Side-chain substitutions in a nanobody against aristolochene synthase

The target was aristolochene synthase from leotiomyceta: MATFVANLGLSLFLAHLSKIVVPLSAVHTPVISYQPNLAYPVHNDAGVESPPPSPTGKADVPLASRFKVRCHPLEPEVTNQVNEYFLTHWPFKDDKAKKKFVGAGFSYVTCLYFPMAKDDRIQFACKLLTLLFLIDDLLEDMSFKDGSAYNEKLIPIARGDVLPDRKVPAEWIMYYLWESMRTHDRDLADGILEPTFTFMRAQTDKSRLTIKEMGPYLTYREKDVGKA

The starting nanobody, numbered sequentially along its chain, was: QVQLQESGGGLVQAGGSLRLSCAASGNTPNIIIMGWYRQAPGKERELVAGINNYGVTDYADSVKGRFTISRDNAKNTVYLQMNSLKPEDTAVYYCAVERLRFSSGDLLEEYWGQGTQVTVSS

Predicted complex (target, then binder):
């Protein structure tokens, strides 16, 4: 099961990313809403004969698959590409860590979160979120001081203000991802830059995930993700 | 494909100066980092200086304050001004560029020059 770190920084980051990767026309409707039955047609002829529901699939599908969730159409391709990229370049500790990474489904969850993202931008969203969560995994084994220093070193690298150490995958992956985004669409990259740093700084504050802080944060996240 | 043409090496007395040049040609769009590495006999190749497409630089500690890297993006050319040269700067100097291949994701391509000899006599 893929899970995003539940904090206010993640919610703000996803909202900014949505504005950048989703077409403007789709932004005018609630971006994340429950669509548990996407095959069910909307009865938009109130008080008049509504069209019947669109035909459900005639294939013999399991009950669970009848509750379709909107997912980006490129999800299988993007998931394979992004997984292969990180399996090749990220310094996973062992085969167990690699299996955990594939099973986490970061790109799949990203594609569920942004089903209306532009085709040429969904891969960047998947890579960026995957990178941020892989960094989060590294930070779990660090002291607050060391984890904060780690992330603060990556921030100027993402800006292009400091060159990466080519022997440190987190540094050069971060640098080249941002250069790729800037080369593709400068406004896209600039629009998500500072929100990314806000999220990264929140990753090092492990006390924000304590029981005292989790209750109100989880309630906010459920409203933003689950009820939109 | 990117081709790199280095020039400017040679023999110089300690305390002297040299300027290396490296011109990139061919498929030069999306070159994002250019730099210089060196390899002395019996030693591993080491980064000397790098510069990105915004003018941000990085230097090996052993050359800071003595060497200056610069870049002319219009000519796809990188320069290394080497001042106050020491005998330990003697090495083959290699130009290197890093290019993003935009197709199929963020594949980084690395290209190397043939190298130019710098010899600093005492």
């Amino acid at each position: 099961m893929a899970t995003f770190v539940a904090n206010l920084g993640l919610s703000l980051f996803l909202a900014h990313l949505s504005k950048i990767v989703v077409p403007l026309s789709a932004v005018h409707t609630p971006v994340i809403s429950y669509q548990p039955n996407l095959a069910y047609p909307v009865h938009n002829d109130a008080g008049v004969e509504s069209p019947p529901p669109s035909p459900t699939g005639k294939a013999d599908v399991p009950l669970a698959s009848r509750f379709k969730v909107r997912c980006h159409p490129l999800e299988p391709e993007v998931t394979n590409q992004v997984n292969e990229y990180f399996l090749t370049h990220w310094p996973f500790k062992d085969d167990k860590a690699k299996k955990k990474f594939v099973g986490a489904g970061f790109s799949y969850v990203t594609c569920l979160y942004f089903p209306m993202a532009k085709d040429d931008r969904i891969q960047f969203a998947c890579k960026l979120l995957t990178l941020l969560f892989l960094i989060d995994d590294l930070l779990e084994d660090m002291s607050f001081k060391d984890g904060s220093a780690y992330n603060e070193k990556l921030i100027p690298i993402a800006r292009g203000d400091v060159l990466p150490d080519r022997k440190v995958p987190a540094e050069w992956i971060m640098y080249y991802l941002w250069e790729s985004m800037r080369t593709h669409d400068r406004d896209l990259a600039d629009g998500i830059l500072e929100p990314t740093f806000t999220f990264m700084r929140a990753q090092t504050d492990k006390s924000r995930l304590t029981i005292k802080e989790m209750g109100p944060y989880l309630t906010y996240r459920e409203k933003d993700v689950g009820k939109a | 494909q990117v081709q790199l043409q280095e020039s400017g090496g040679g023999l110089v007395q300690a305390g002297g100066s040299l300027r290396l040049s490296c011109a990139a040609s061919g498929n030069t769009p999306n070159i994002i980092i250019m730099g210089w590495y060196r390899q002395a006999p019996g030693k591993e190749r080491e980064l000397v200086a790098g510069i990105n497409n915004y003018g941000v630089t990085d230097y090996a500690d052993s050359v800071k304050g003595r060497f200056t890297i610069s870049r002319d993006n219009a000519k796809n050319t990188v320069y290394l001004q080497m001042n106050s040269l020491k005998p330990e700067d003697t090495a083959v100097y290699y130009c290197a560029v890093e290019r993003l291949r935009f197709s199929s994701g963020d594949l980084l391509e690395e290209y190397w020059g043939q190298g130019t000899q710098v010899t600093v006599s005492s």

Nothing was measured in a laboratory; every structure and every effect was a computed prediction.

The first step combined Y54R in CDR2 with D106E in CDR3, and predicted binding surpassed that of the starting design. Y54 had hydrogen-bonded to target E179 and R182. Arginine formed a salt bridge with E179, although it lay near the like charge of R182. Binder D106 had grazed target Y85 and K127, while E106 found no lasting partner. The new charge pair was a plausible cause, but neither substitution was tested alone. Both were carried forward in the current lead.

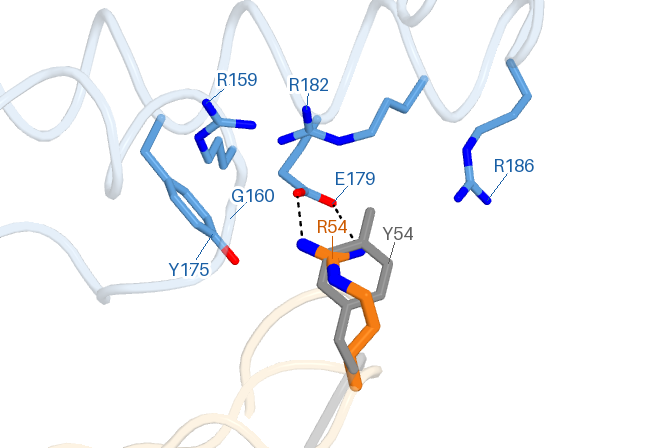
Y54R, with the old side chain gray, the new one orange, and target residues including E179 and R182 blue. Each close-up shows one of several predicted models, with close polar atoms joined by dashes; the text follows the consensus of the predictions, so the two can differ.

The next step, R54N with V56I, gave a much weaker predicted binder than the current lead. Asparagine gave up the salt bridge to target E179 and made no consistent contact. Binder V56 had rested against target D161 and L163, whereas isoleucine met only D161. Either loss could have mattered.

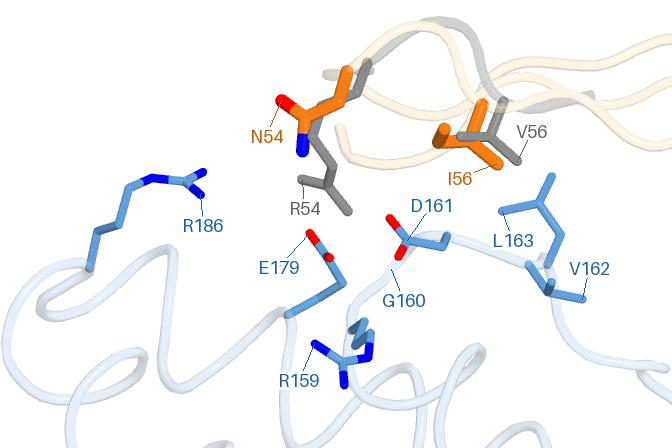
R54N and V56I beside target D161, L163 and E179.

With L100W in CDR3, computed affinity declined relative to the current lead. Leucine had lain against target E179 and S180. Tryptophan instead reached target Y85, W172 and Y176 and hydrogen-bonded to S180, while binder N52 lost its hydrogen bond to the backbone of target G160. Accommodating the large ring may have disturbed CDR2.

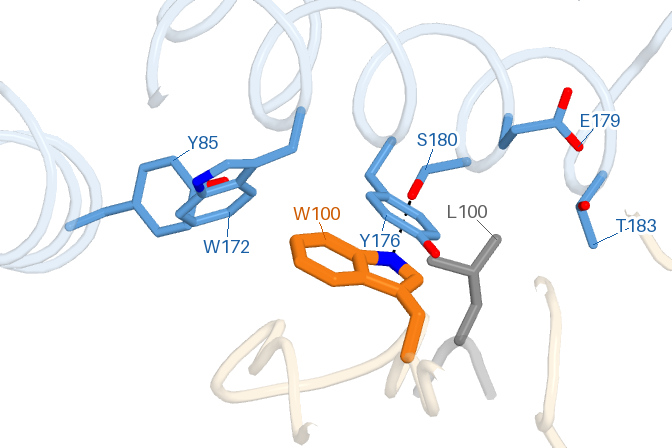
L100W among target Y85, W172, Y176, E179 and S180.

Against the current lead, V56S was predicted to make a poorer binder. Serine exchanged valine's packing with target D161 and L163 for a hydrogen bond to the D161 backbone. Elsewhere, binder I33 gained contact with L163, and binder R54 approached the like charge of target R186. A hydrogen bond that water could also supply was probably poor compensation for the nonpolar contact.

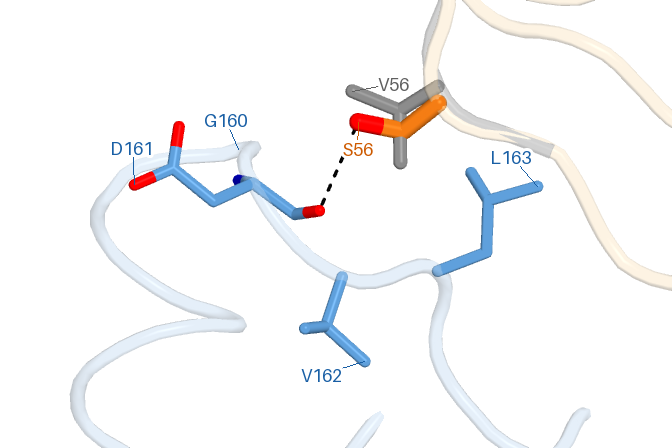
V56S beside target residues G160 through L163.

Modelled binding by the F102V variant resembled that of the current lead. Phenylalanine had leaned on target F124, while the smaller valine only brushed target T183 and H184. The ring therefore seemed dispensable in this setting, though the substitution was not kept.

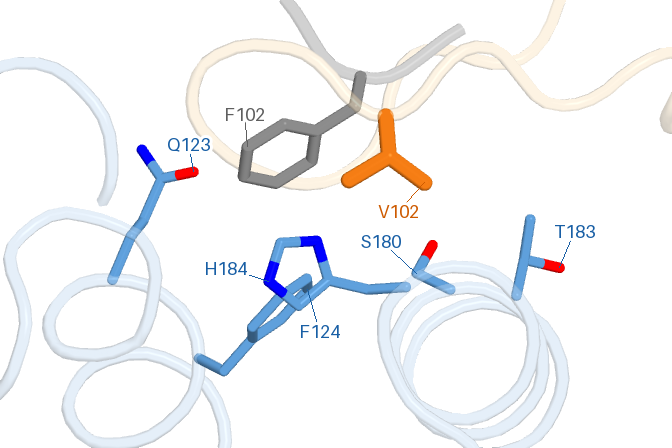
F102V near target F124, T183 and H184.

Pairing N52I with L107N produced a far weaker predicted binder than the current lead. Binder N52 had hydrogen-bonded to the target's G160 backbone and to Y175 while touching L163; binder L107 had no settled partner. The variant could not be placed reliably, leaving its contacts unknown. Loss of the amide at position 52 was a likely cause, although this step could not separate the substitutions.

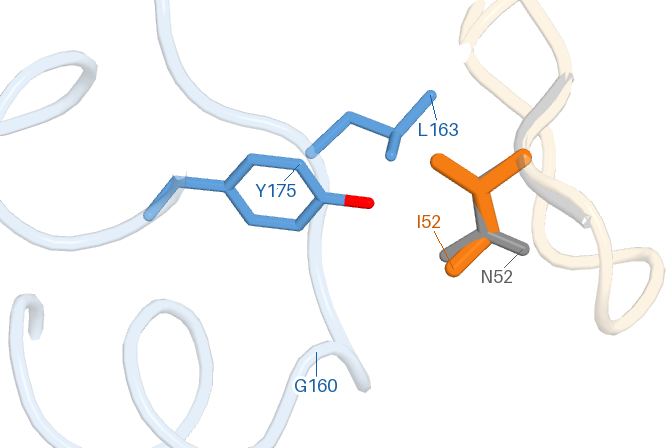
N52I laid onto the earlier design's pose, with target G160, L163 and Y175.

In silico, the N53R variant's affinity improved over the current lead. Asparagine had scarcely reached target E179, but the longer, positive arginine formed a salt bridge with it and a hydrogen bond to target T183. Binder R54 meanwhile left E179 and the nearby positive R182 for a target loop, where it hydrogen-bonded to the R159 backbone, lay against G160 and paired with D161. The gain plausibly came from each arginine having its own acidic partner. N53R joined the current lead.

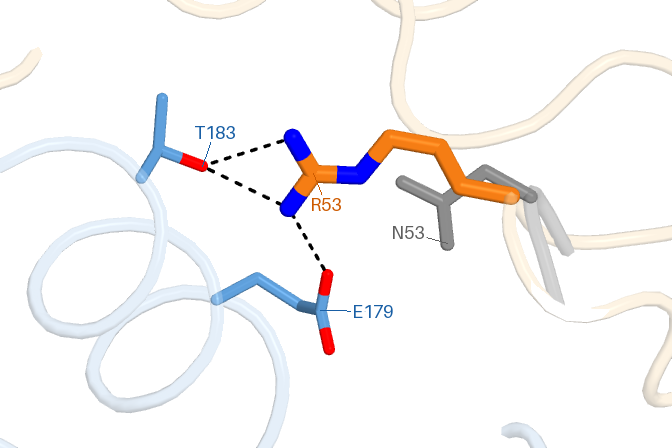
N53R with target E179 and T183.

Against this updated lead, N52F was predicted to leave a much poorer binder. No dependable arrangement of the complex emerged. Phenylalanine's side chain could not supply the hydrogen bonds that asparagine had made to target G160 and Y175, and its ring may also have crowded the site.

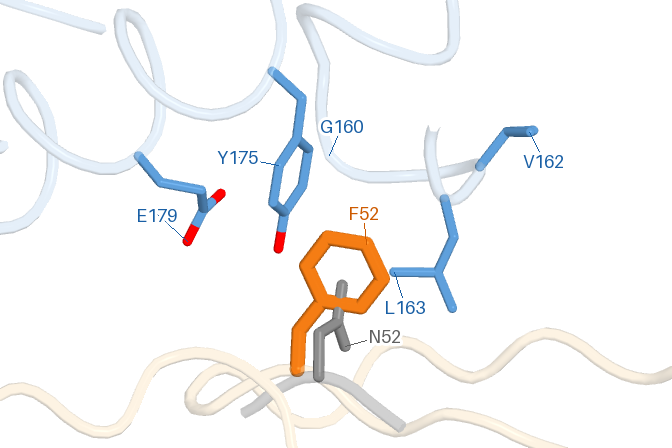
N52F among target G160, L163 and Y175.

Predicted binding by the N52L variant trailed far behind that of the current lead, and its placement was also uncertain. Leucine is close to asparagine in size but nonpolar, which pointed to the missing hydrogen bonds with target G160 and Y175, more than bulk, as the difficulty.

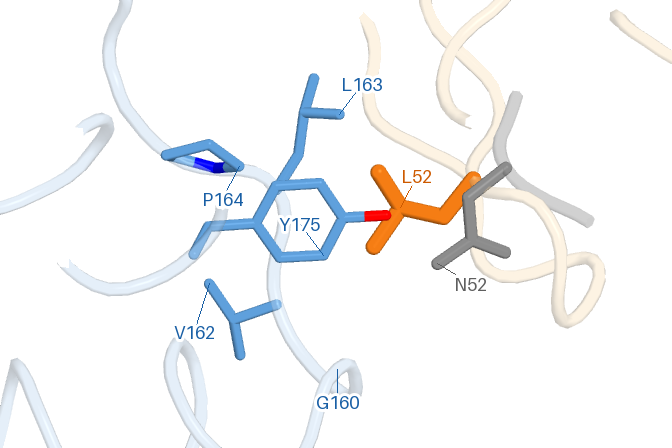
N52L near target G160, L163, P164 and Y175.

The reversion E106D gave a binder predicted to be comparable to the current lead. By this stage binder E106 had engaged the target, with a salt bridge to K127 and hydrogen bonds to Q123 and S180. The shorter aspartate hydrogen-bonded to target H89 instead. Binder L100 and L107 gained contact with target T183 and Y85, respectively, while binder R54 lost its packing against target G160. These exchanges apparently balanced, and E106 stayed.

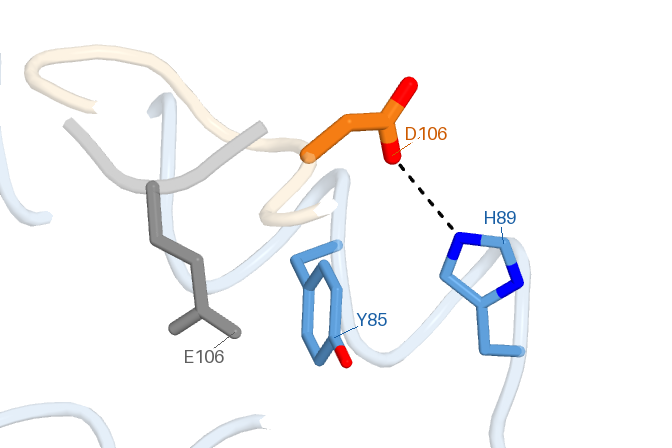
E106D with target Y85 and H89, the old binder laid onto the new pose.

With N52I alone, computed affinity fell steeply relative to the current lead. The variant had no trustworthy bound position, and isoleucine offered no substitute for the amide's bonds to target G160 and Y175. This suggested that N52I had been enough to explain the earlier result with L107N.

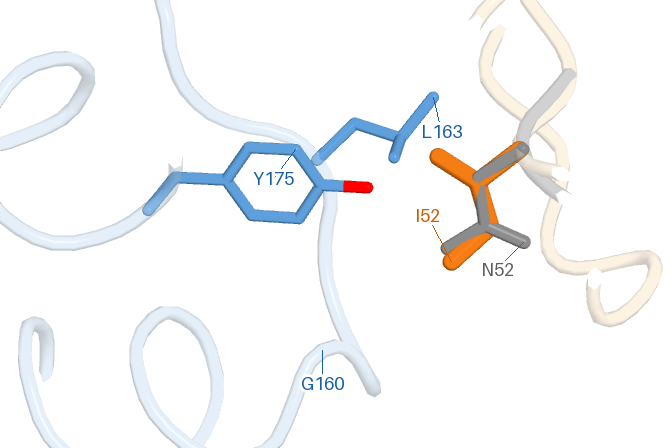
N52I superimposed on the earlier design's pose, beside target G160, L163 and Y175.

V56Y was predicted to make a far poorer binder than the current lead. Tyrosine kept valine's contact with target D161 but not L163, and binder R54 lost a hydrogen bond to the target's G160 backbone. Isoleucine and serine had also forfeited the L163 contact, suggesting that a compact nonpolar side chain best fitted this loop.

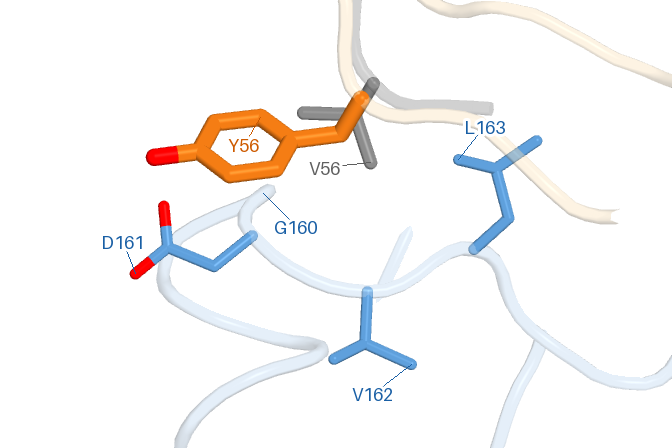
V56Y alongside target G160, D161 and L163.

Modelled binding with I33P and F102V together fell well short of that of the current lead. In CDR1, proline still touched target Y175 and Y176, as isoleucine had. Valine kept target T183 and H184 but lost F124 and S180. Among other shifts, binder L100 moved from target E179 and S180 to Y176, binder E106 lost its salt bridge to target K127, and binder R54 neared target R182. Because F102V had been neutral in an earlier lead, suspicion fell on proline's constrained backbone, though I33P was never isolated.

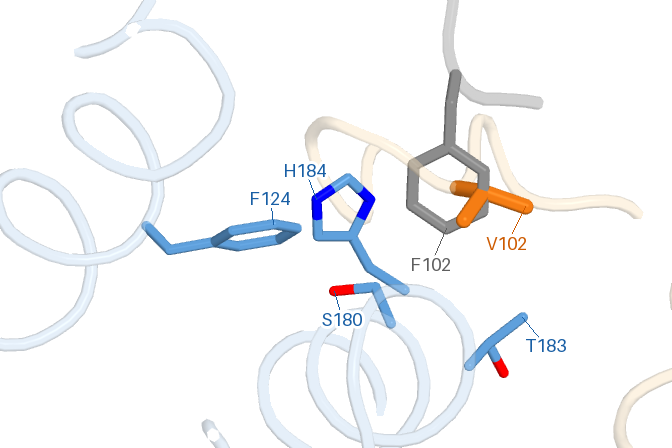
F102V with target F124, S180, T183 and H184.

Against the current lead, N52Y with R54Y was predicted to leave a far poorer binder. Binder N52 had hydrogen-bonded to target G160 and Y175, while binder R54 had bonded to the target's R159 and G160 backbone and formed a salt bridge with D161. The variant's placement was too uncertain to show what either tyrosine touched. Removing both the amide and the positive charge may have cost CDR2 its hold on the target loop, although the other substitutions at position 52 suggested that losing the amide could have sufficed.

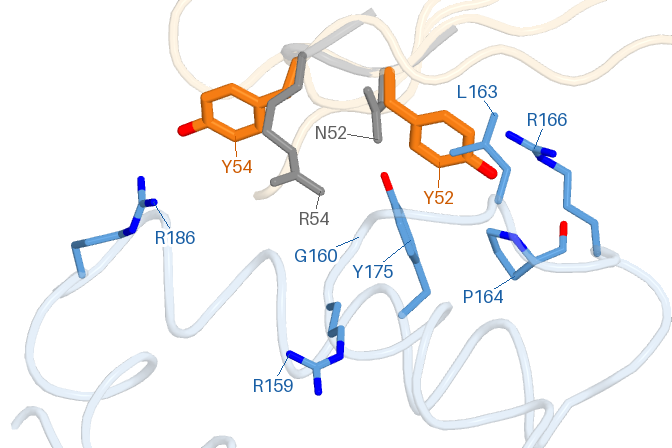
N52Y and R54Y laid onto the earlier design's pose, with target R159, G160, L163 and Y175.

The E98L substitution yielded a weaker predicted binder than the current lead. Glutamate had formed a salt bridge with target R166 and a hydrogen bond with target Y176. Leucine merely rested against Y176, which apparently did not replace the carboxylate's polar interactions.

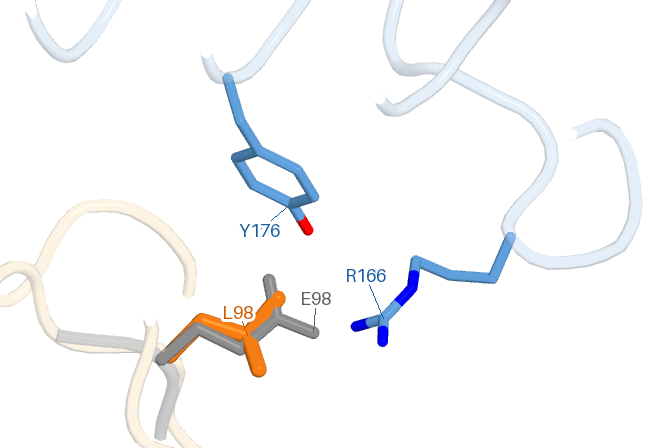
E98L with target R166 and Y176.

In silico, the L108R variant's affinity improved over the current lead, and the substitution was kept. Leucine had touched target Y176, whereas arginine lay against both W172 and Y176. Its long chain and flat, positive tip suit aromatic surfaces, which may explain the gain. Binder E98 and L100 also gained packing against Y176, and L100 against target T183, while losses included the salt bridge between binder E106 and target K127.

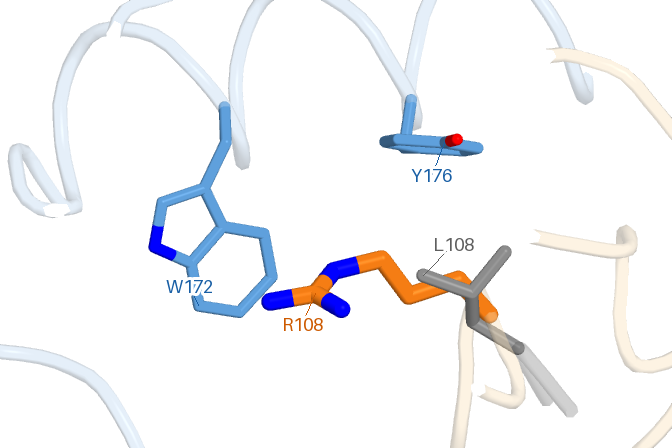
L108R beside target W172 and Y176.

The best design overall carried N53R, Y54R, D106E and L108R, and was predicted to bind far better than the start, with a confidently modelled interface. Its sequence was: QVQLQESGGGLVQAGGSLRLSCAASGNTPNIIIMGWYRQAPGKERELVAGINRRGVTDYADSVKGRFTISRDNAKNTVYLQMNSLKPEDTAVYYCAVERLRFSSGELREEYWGQGTQVTVSS

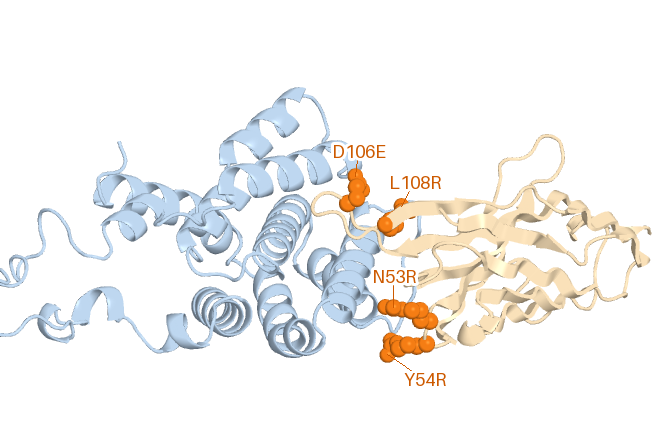
The whole final complex, with the target pale blue, the binder pale orange and side chains that differ from the start as orange spheres.

In CDR2, the predictions favored a small polar amide at binder position 52, linking the target's G160 backbone and Y175. They also favored arginines at 53 and 54, paired with target E179 and D161, and a compact valine at 56 against target D161 and L163. Along the target helix bearing Y176, the preferred binder offered aliphatic side chains at 32, 33 and 100, a carboxylate at 98 that also reached target R166, and arginine at 108 against the aromatic rings. Binder positions 102 and 106 were more forgiving, accepting valine and aspartate, respectively, as single substitutions.

Above all, the predictions argued against hydrophobic or aromatic replacements for binder N52. They also disfavored serine or tyrosine at 56, leucine at 98, tryptophan at 100 and, less certainly, proline at 33.